# Fitting an antibody to a DUF2922 protein

The surface this antibody Fv covers is a helix and its neighbouring loops and strands, where greasy side chains lie beside glutamines and an aspartate. It belongs to the target, a bacterial DUF2922 domain-containing protein.

Target: MADSQTTVLRLVFGTDTPGKTYAMEFNSPKPDLTDALIRPVMQQFIDGQLVSGTNGMLTSIESAGIITRQVTEVIS

Starting design: VH: EVQLVESGAEVKKPGSSVKVSCKASGYNATTFFLHWVRQAPGQGLEWMGGILILIDYTYYAQKFQGRVTITADESTSTAYMELSSLRSEDTAVYYCARLPTKSDYYSDVWGQGTTVTVSS VL: QSALTQPASVSGSLGQSVTISCTGTSSGVLKLSDVSWYQQHPGKAPNLMIYETNRLSGVSNRFSGSKSGNTASLTISGLQAEDEADYYCSSGAKNVRVVFGGGTKLTVL

Structure prediction before any mutation:
């Protein structure tokens, strides 16, 4: 089988529950995402009072990163 | 000038679907939420759902339980709302509206509205 | 039922003041969210008038908004004939949702 690669955008927020963060992942992120583009979007999620389930309300921007998962096939 | 221009009026039969377009201009449409709101004759405003194009994030009002699909074409700065399995009570004016990026959820720019009439 | 309750109608005479209320149906819902107010004339799209307590540029200072606890208010002073319209309050809700009040028809006598 051929190798495979998947890419996701992971946004991480602080919450009003001590010690808890909340992450959102989005498939096939656009190329060339920048701080200037993504930071206002994350602020809109905070301002929209997105509920993080048991972690409470979003309060802060923690990180935004591209996560690439590579599977290299070791059997042929 | 910031504008939202919607597609023209539609007359549809029950059981069919309708797809309304909303073309954005004068701003970067990918970084603003864009919402759909409808208003049946003599009734109030009813929020349907929205999209944030930059990350293809969509969200829907529970009432429309899988009947509404919101999409966008970033290259044309155009969002679409498709409502399926139309009924007579879906007769309404359908608005698209923009929300600012930095603060509370209020709609500062509205499309002109698209009248959809569902009749046999 | 809407999460925001408005009176169905209010009326006032030319030159007088009226206040339109907008109350969260559950306790405290408006304590966490800001409120916006829209004016809609027949056959037209809604127009944003007030967000939080700020008037949009070009909106007459006869319109003012306030919020106390779980109730927001739109006050229109010096009523004029063109103020006759429907008025909606709106708020953000959990998970980036938006809710509208049921609307209030203002009649200018």
């Amino acid at each position: 089988m051929a190798d495979s690669q998947t890419t996701v955008l992971r946004l991480v927020f602080g919450t009003d529950t001590p010690g808890k963060t909340y992450a959102m992942e989005f498939n096939s992120p656009k190329p060339d995402l920048t701080d200037a583009l993504i930071r206002p979007v994350m602020q809109q999620f905070i301002d929209g009072q997105l509920v993080s389930g048991t972690n409470g309300m979003l309060t802060s921007i923690e990180s935004a990163g591209i996560i690439t998962r590579q599977v290299t096939e070791v059997i042929s | 000038e910031v504008q939202l221009v919607e597609s023209g009026a539609e007359v549809k039969k029950p059981g069919s679907s309708v797809k309304v377009s909303c073309k954005a201009s004068g701003y970067n449409a990918t970084t603003f939420f864009l919402h759909w709101v409808r208003q049946a004759p003599g009734q109030g405003l009813e929020w349907m759902g929205g999209i944030l194009i930059l990350i293809d994030y969509t969200y829907y009002a529970q009432k429309f339980q899988g009947r509404v699909t919101i999409t966008a074409d970033e290259s044309t700065s155009t969002a679409y709302m498709e409502l399926s399995s139309l009924r007579s009570e879906d007769t309404a004016v359908y608005y698209c509206a923009r929300l600012p990026t930095k603060s509370d959820y209020y709609s500062d720019v509205w499309g002109q509205g698209t009248t959809v009439t569902v009749s046999s | 039922q809407s999460a925001l309750t408005q009176p169905a109608s209010v009326s006032g005479s030319l030159g007088q003041s009226v206040t339109i209320s907008c109350t969260g149906t559950s306790s405290g819902v408006l304590k966490l969210s800001d409120v916006s107010w829209y004016q809609q004339h027949p056959g037209k799209a809604p127009n944003l008038m007030i967000y939080e307590t700020n008037r949009l540029s070009g909106v007459s200072n006869r319109f003012s908004g306030s919020k106390s606890g779980n109730t927001a208010s739109l006050t229109i002073s010096g009523l004029q004939a063109e103020d006759e319209a429907d008025y909606y309050c709106s708020s953000g809700a959990k998970n980036v949702r938006v809710v509208f009040g049921g609307g209030t028809k203002l009649t200018v006598l």

All structures and effects come from comparing computed models, not from measurement. Numbering is sequential along each chain, and antibody residues are marked heavy or light. Each trial alters the template, the best design so far.

## Heavy CDR-H2 and its neighbouring loops

Q: Heavy Leu52, Leu54 and Ile55 together cover target Phe26, Lys30, Leu33, Leu37, Val41 and Phe45. Is the heavy p.Leu52Phe/p.Leu54Thr/p.Ile55Thr variant predicted to bind more strongly than the template?

A: No, it is predicted to be weaker, and it has no reliable placement on the target. The threonines may cover the greasy patch poorly, or the phenylalanine may crowd it.

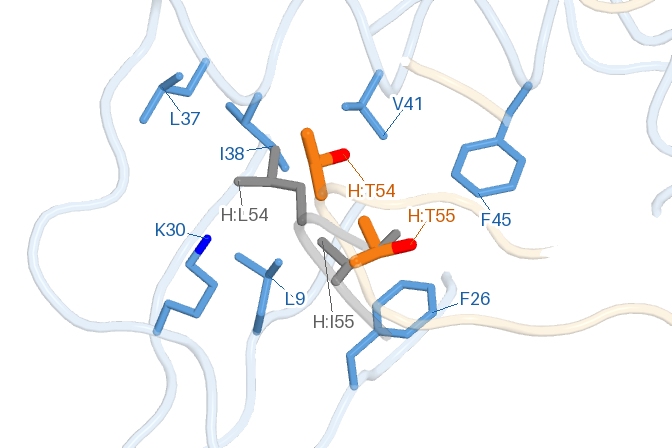
Heavy p.Leu54Thr/p.Ile55Thr is overlaid on the template's pose near target Phe26, Leu37 and Phe45, with old side chains gray, new ones orange and target residues blue. These views use one predicted model apiece and draw its polar contacts as dashes; the text counts only contacts that most of the models share.

Q: Heavy Tyr57 rests against target Phe45. What does heavy p.Tyr57Phe do to the modelled strength of the complex?

A: Nothing notable, so tyrosine stays. The new ring touches target Phe26, Phe45 and Val51, and light Lys94 reaches target Met57. The hydroxyl seems dispensable in this template.

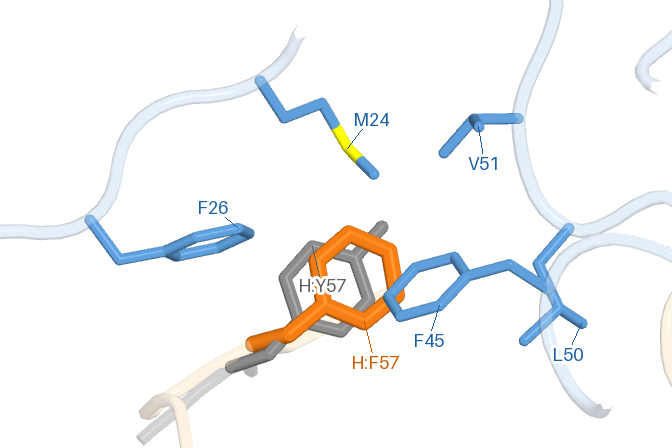
Heavy p.Tyr57Phe beside target Phe26, Phe45 and Val51.

Q: Heavy Tyr57 touches target Phe45, while the backbones of heavy Ser103 and light Leu32 hydrogen-bond to target Asp47 and Gln49, respectively. Does heavy p.Tyr57Gln/p.Ser103Tyr with light p.Leu32Val hurt or help?

A: It hurts predicted binding and leaves the docking uncertain. Losing the aromatic ring at heavy 57 may matter, but no single change can be blamed.

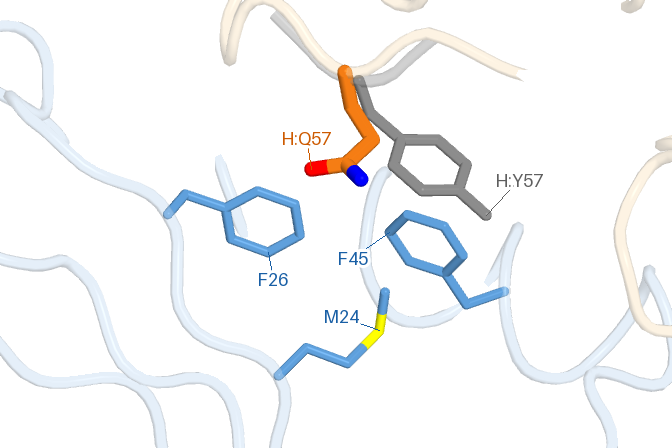
Heavy p.Tyr57Gln, overlaid on the template's pose, near target Met24, Phe26 and Phe45.

Q: Heavy Leu52 and Leu54 lie on the greasy patch around target Val41 and Leu37, and heavy Lys102 grazes target Asp47. Is heavy p.Leu52Val/p.Leu54Thr/p.Lys102Tyr likely to gain or lose affinity?

A: It is likely to lose affinity. Its contacts cannot be assigned, though the two shorter side chains may leave the patch underfilled.

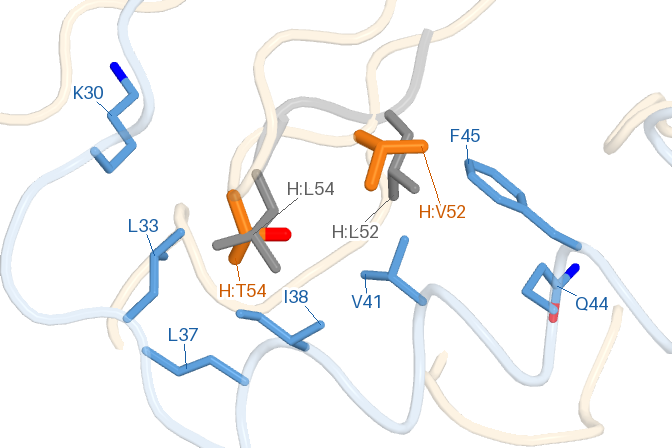
Heavy p.Leu52Val/p.Leu54Thr near target Leu37, Val41 and Phe45.

Q: The backbone of heavy Pro100, in CDR-H3, hydrogen-bonds to target Gln44. How would you characterise the effect of heavy p.Pro100Asn?

A: Neutral: predicted binding is about the same, and proline stays. The asparagine makes no lasting target contact. Heavy Thr31 gains target Val41 while heavy Leu54 loses target Lys30, perhaps an even trade.

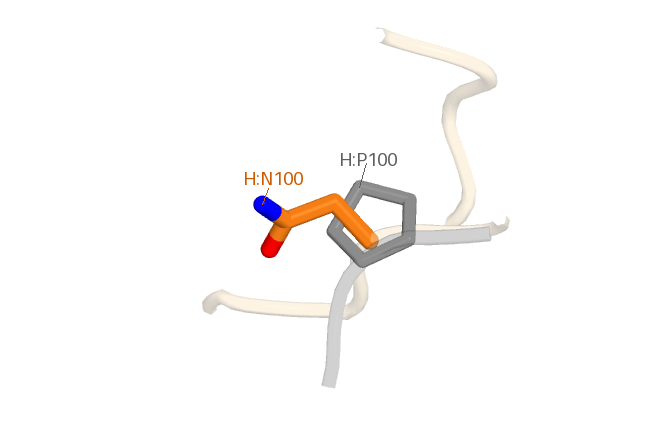
Heavy p.Pro100Asn, with no target residue near enough to draw.

Q: Heavy Leu52 sits against target Val41 and Phe45. Does heavy p.Leu52Trp disrupt association?

A: Yes, association is predicted to suffer. No dependable arrangement emerges, and the indole is plausibly too bulky for the space.

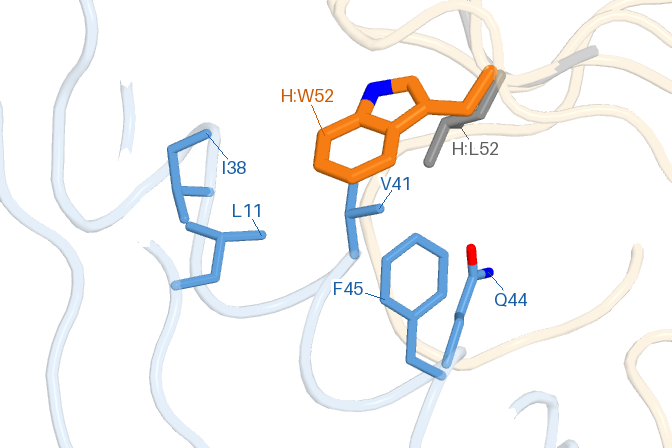
Heavy p.Leu52Trp near target Val41, Gln44 and Phe45.

Q: Heavy Ile55 contacts target Phe26 and Phe45. Is the heavy p.Ile55Val variant predicted to be a stronger binder?

A: Yes, it is computed to be stronger and becomes the template. Valine keeps both contacts and adds target Val41, which heavy Thr31 also reaches, while heavy Leu54 loses target Lys30. One carbon fewer may let the loop settle more snugly.

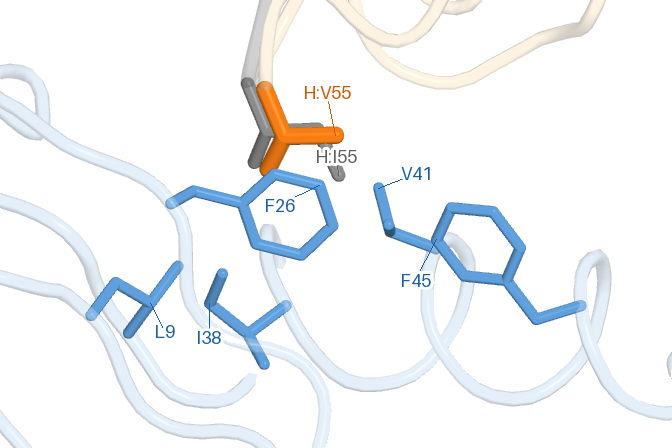
Heavy p.Ile55Val among target Phe26, Val41 and Phe45.

## Along the target helix

Q: Heavy Lys102 now leans on target Asp47. What does heavy p.Lys102Pro do to the modelled strength of the complex?

A: It weakens the modelled complex greatly, leaving no trustworthy pose. Proline restricts the backbone and may bend CDR-H3 out of shape.

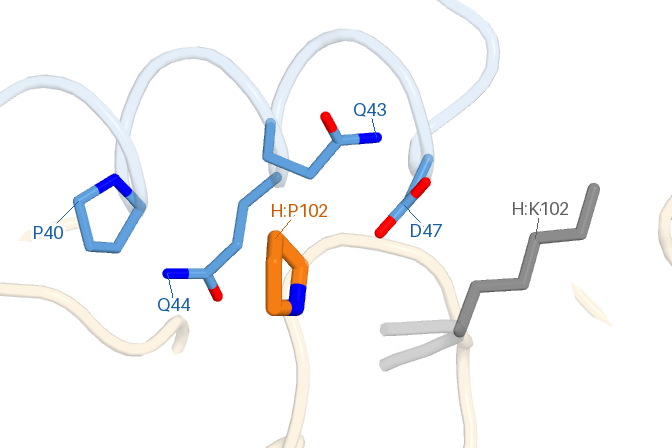
Heavy p.Lys102Pro, overlaid on the template's pose, near target Gln43, Gln44 and Asp47.

Q: Heavy Leu52 still covers target Val41 and Phe45. Does heavy p.Leu52Lys hurt or help?

A: It hurts predicted binding badly. The new contacts are uncertain, but burying a charge against nonpolar residues is probably costly.

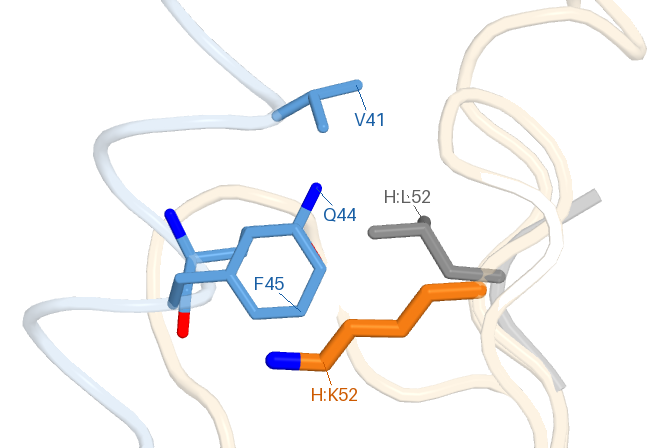
Heavy p.Leu52Lys, overlaid on the template's pose, near target Val41 and Phe45.

Q: Heavy Phe33 touches target Gln44 and Phe45, heavy Lys102 touches target Asp47, and light Lys94 touches target Val51 and Met57. Is heavy p.Phe33His/p.Lys102Asn with light p.Lys94Asn likely to gain or lose affinity?

A: It is likely to lose a great deal. The variant cannot be placed with confidence, so contacts do not explain the loss, although all three changes reduce nonpolar surface.

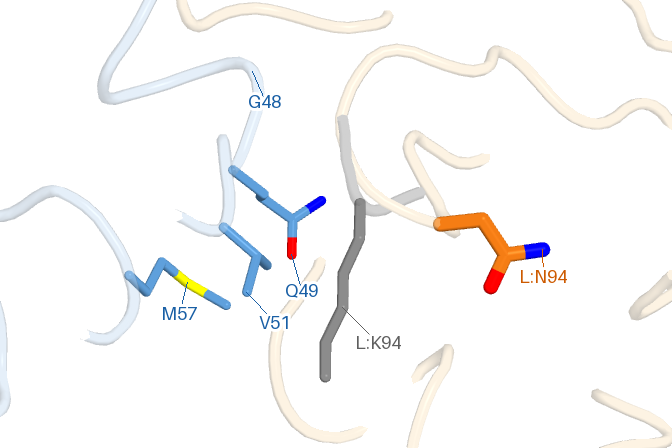
Light p.Lys94Asn, overlaid on the template's pose, near target Val51 and Met57.

Q: In CDR-H1, heavy Thr31 meets target Leu37 and Val41, heavy Phe32 skims target Gln44, and heavy Phe33 meets target Gln44 and Phe45. What is the effect of heavy p.Thr31Ser/p.Phe32Tyr/p.Phe33Pro?

A: Favourable: predicted binding improves greatly, and all three changes enter the template. The serine hydrogen-bonds to the backbone of target Leu37 and touches target Pro40. The tyrosine lies on target Pro40 and Gln44, and the proline keeps the Gln44 contact.

Elsewhere, heavy Leu54 reaches target Ile38, and heavy Thr101 and light Ser33 gain hydrogen bonds to target Gln44 and Gln49, respectively. The loop may follow the helix better, but the credit belongs to the set.

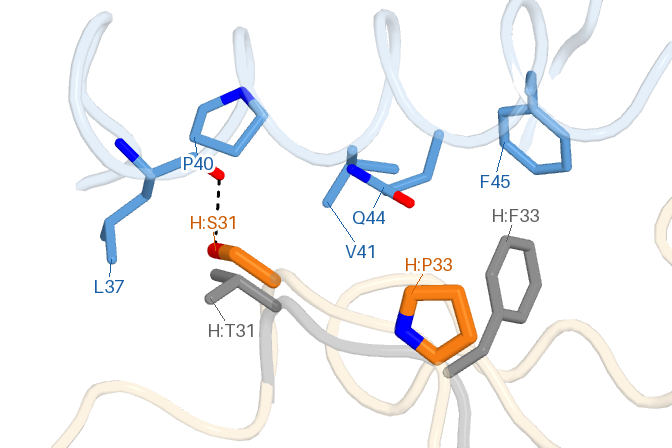
Heavy p.Thr31Ser/p.Phe33Pro beside target Leu37, Pro40 and Gln44.

Q: Heavy Ser31 bonds to target Leu37 and touches target Pro40, light Ser33 bonds to target Gln49, and light Lys94 rests on target Val51. Does heavy p.Ser31Tyr with light p.Ser33Glu/p.Lys94His disrupt association?

A: Yes, severely, in the prediction. The tyrosine lies on target Leu37 and Val41, the glutamate hardly reaches target Gln49, and the histidine meets target Met57. Heavy Tyr32 and Leu54 lose helix contacts. Giving up both serine hydrogen bonds probably contributes.

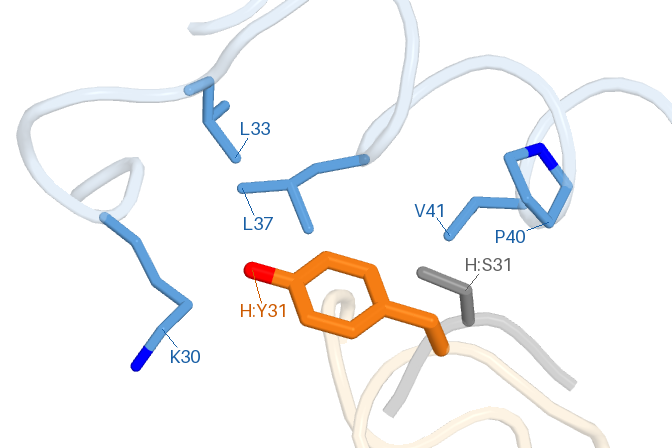
Heavy p.Ser31Tyr near target Leu37, Pro40 and Val41.

## Around target Gln44 and Gly48

Q: Light Val96, in CDR-L3, presses on target Gly48, and their backbones share a hydrogen bond. Is the light p.Val96Gly variant predicted to be a stronger binder?

A: Yes, it is modelled as stronger and becomes the template. The backbone bond survives, and heavy Tyr57 gains packing against target Leu50 and Val51, plus a hydrogen bond to the Leu50 backbone. Light Ser33, Lys94 and Asn95 each lose a contact. Removing the side chain may let the antibody shift in the heavy chain's favour.

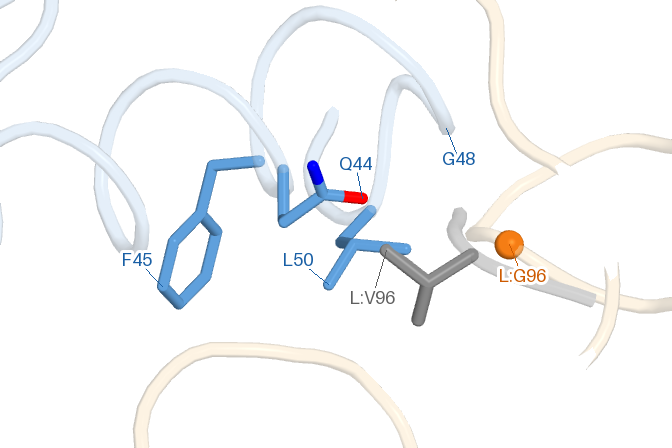
Light p.Val96Gly beside target Gly48 and Leu50.

Q: In this template, heavy Lys102 again lies against target Asp47. What does heavy p.Lys102Pro do to the modelled strength here?

A: It sharply weakens the predicted complex. Proline touches target Pro40, Gln43 and Gln44 and makes a backbone bond to the last, but heavy Tyr32 and Thr101 lose their hold on target Gln44. The new contacts seem to displace more useful ones.

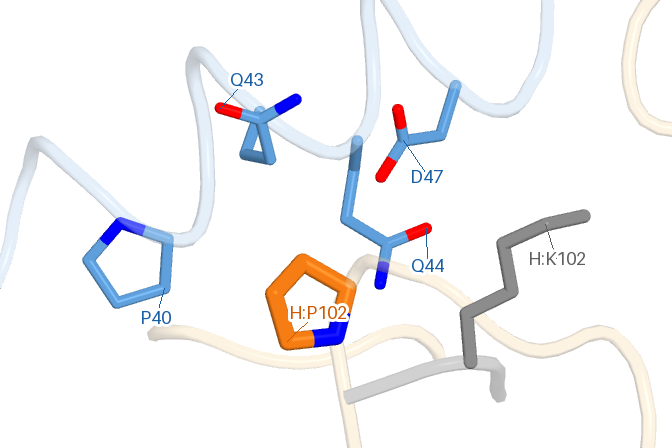
Heavy p.Lys102Pro near target Pro40, Gln43 and Gln44, with the template overlaid on the new pose.

Q: Heavy Pro33 sits against target Gln44. Does heavy p.Pro33Asp hurt or help?

A: It greatly hurts expected binding. Aspartate still touches target Gln44, but heavy Thr101 loses that residue and heavy Val55 loses target Phe45. A carboxylate is probably unwelcome so near the greasy patch.

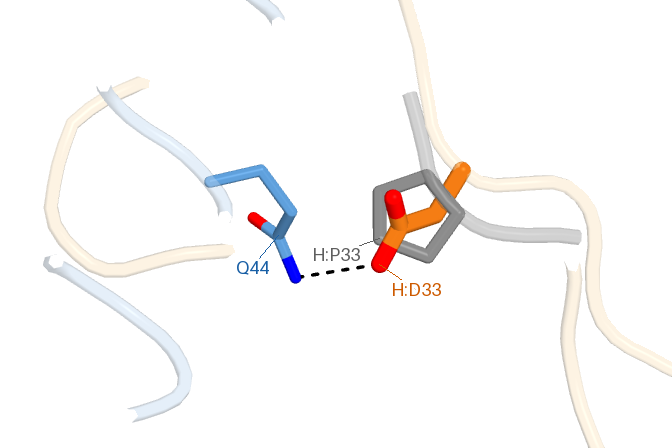
Heavy p.Pro33Asp beside target Gln44.

Q: Heavy Ser31 bonds to target Leu37, heavy Pro33 touches target Gln44, and heavy Val55 covers target Phe26, Val41 and Phe45. Is heavy p.Ser31Thr/p.Pro33Ala/p.Val55Ile likely to gain or lose affinity?

A: Likely neither; predicted affinity holds, and the template stays. Threonine rests on target Leu37 and Val41, the alanine backbone bonds to target Gln44, and isoleucine keeps valine's partners. Heavy Ser103 gains a bond to target Gln43, perhaps helping offset contacts lost by heavy Tyr32, Tyr57 and Thr101.

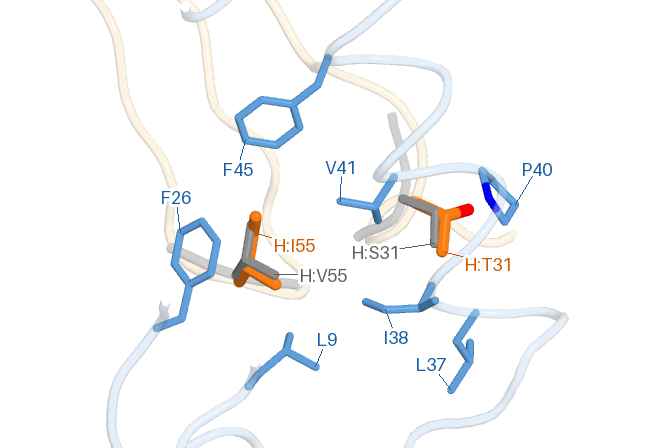
Heavy p.Ser31Thr/p.Val55Ile near target Phe26, Leu37, Val41 and Phe45.

## The whole interface

The best design carries heavy p.Thr31Ser/p.Phe32Tyr/p.Phe33Pro/p.Ile55Val and light p.Val96Gly. It is predicted to bind far better than the starting design, with a confidently modelled interface.

Final design: VH: EVQLVESGAEVKKPGSSVKVSCKASGYNATSYPLHWVRQAPGQGLEWMGGILILVDYTYYAQKFQGRVTITADESTSTAYMELSSLRSEDTAVYYCARLPTKSDYYSDVWGQGTTVTVSS VL: QSALTQPASVSGSLGQSVTISCTGTSSGVLKLSDVSWYQQHPGKAPNLMIYETNRLSGVSNRFSGSKSGNTASLTISGLQAEDEADYYCSSGAKNGRVVFGGGTKLTVL

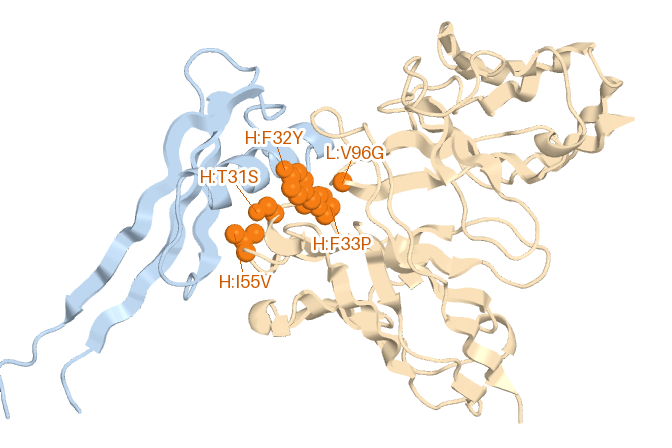
The final complex, with the target pale blue, the antibody pale orange and side chains that differ from the start as orange spheres.

The predictions favour moderately sized aliphatic side chains over target Phe26, Leu37, Val41 and Phe45: heavy Leu52, Leu54 and Val55, flanked by an aromatic ring at heavy 57. At the edge, heavy Glu74 forms a salt bridge with target Lys30, though no trial tests it.

Along the helix, they favour small, uncharged residues at heavy 31 and 33 around heavy Tyr32, a pattern supported as a group. Heavy Thr101 and Ser103 supply small polar side chains that hydrogen-bond to target Gln44 and Asp47. At target Gly48, a backbone bond from light Gly96 suffices.

They disfavour great bulk or positive charge at heavy 52, aspartate at heavy 33 and proline at heavy 102. Polar replacements at heavy 54, 55 and 57 also deserve caution, although they fare poorly only in combinations that leave their own effects unknown.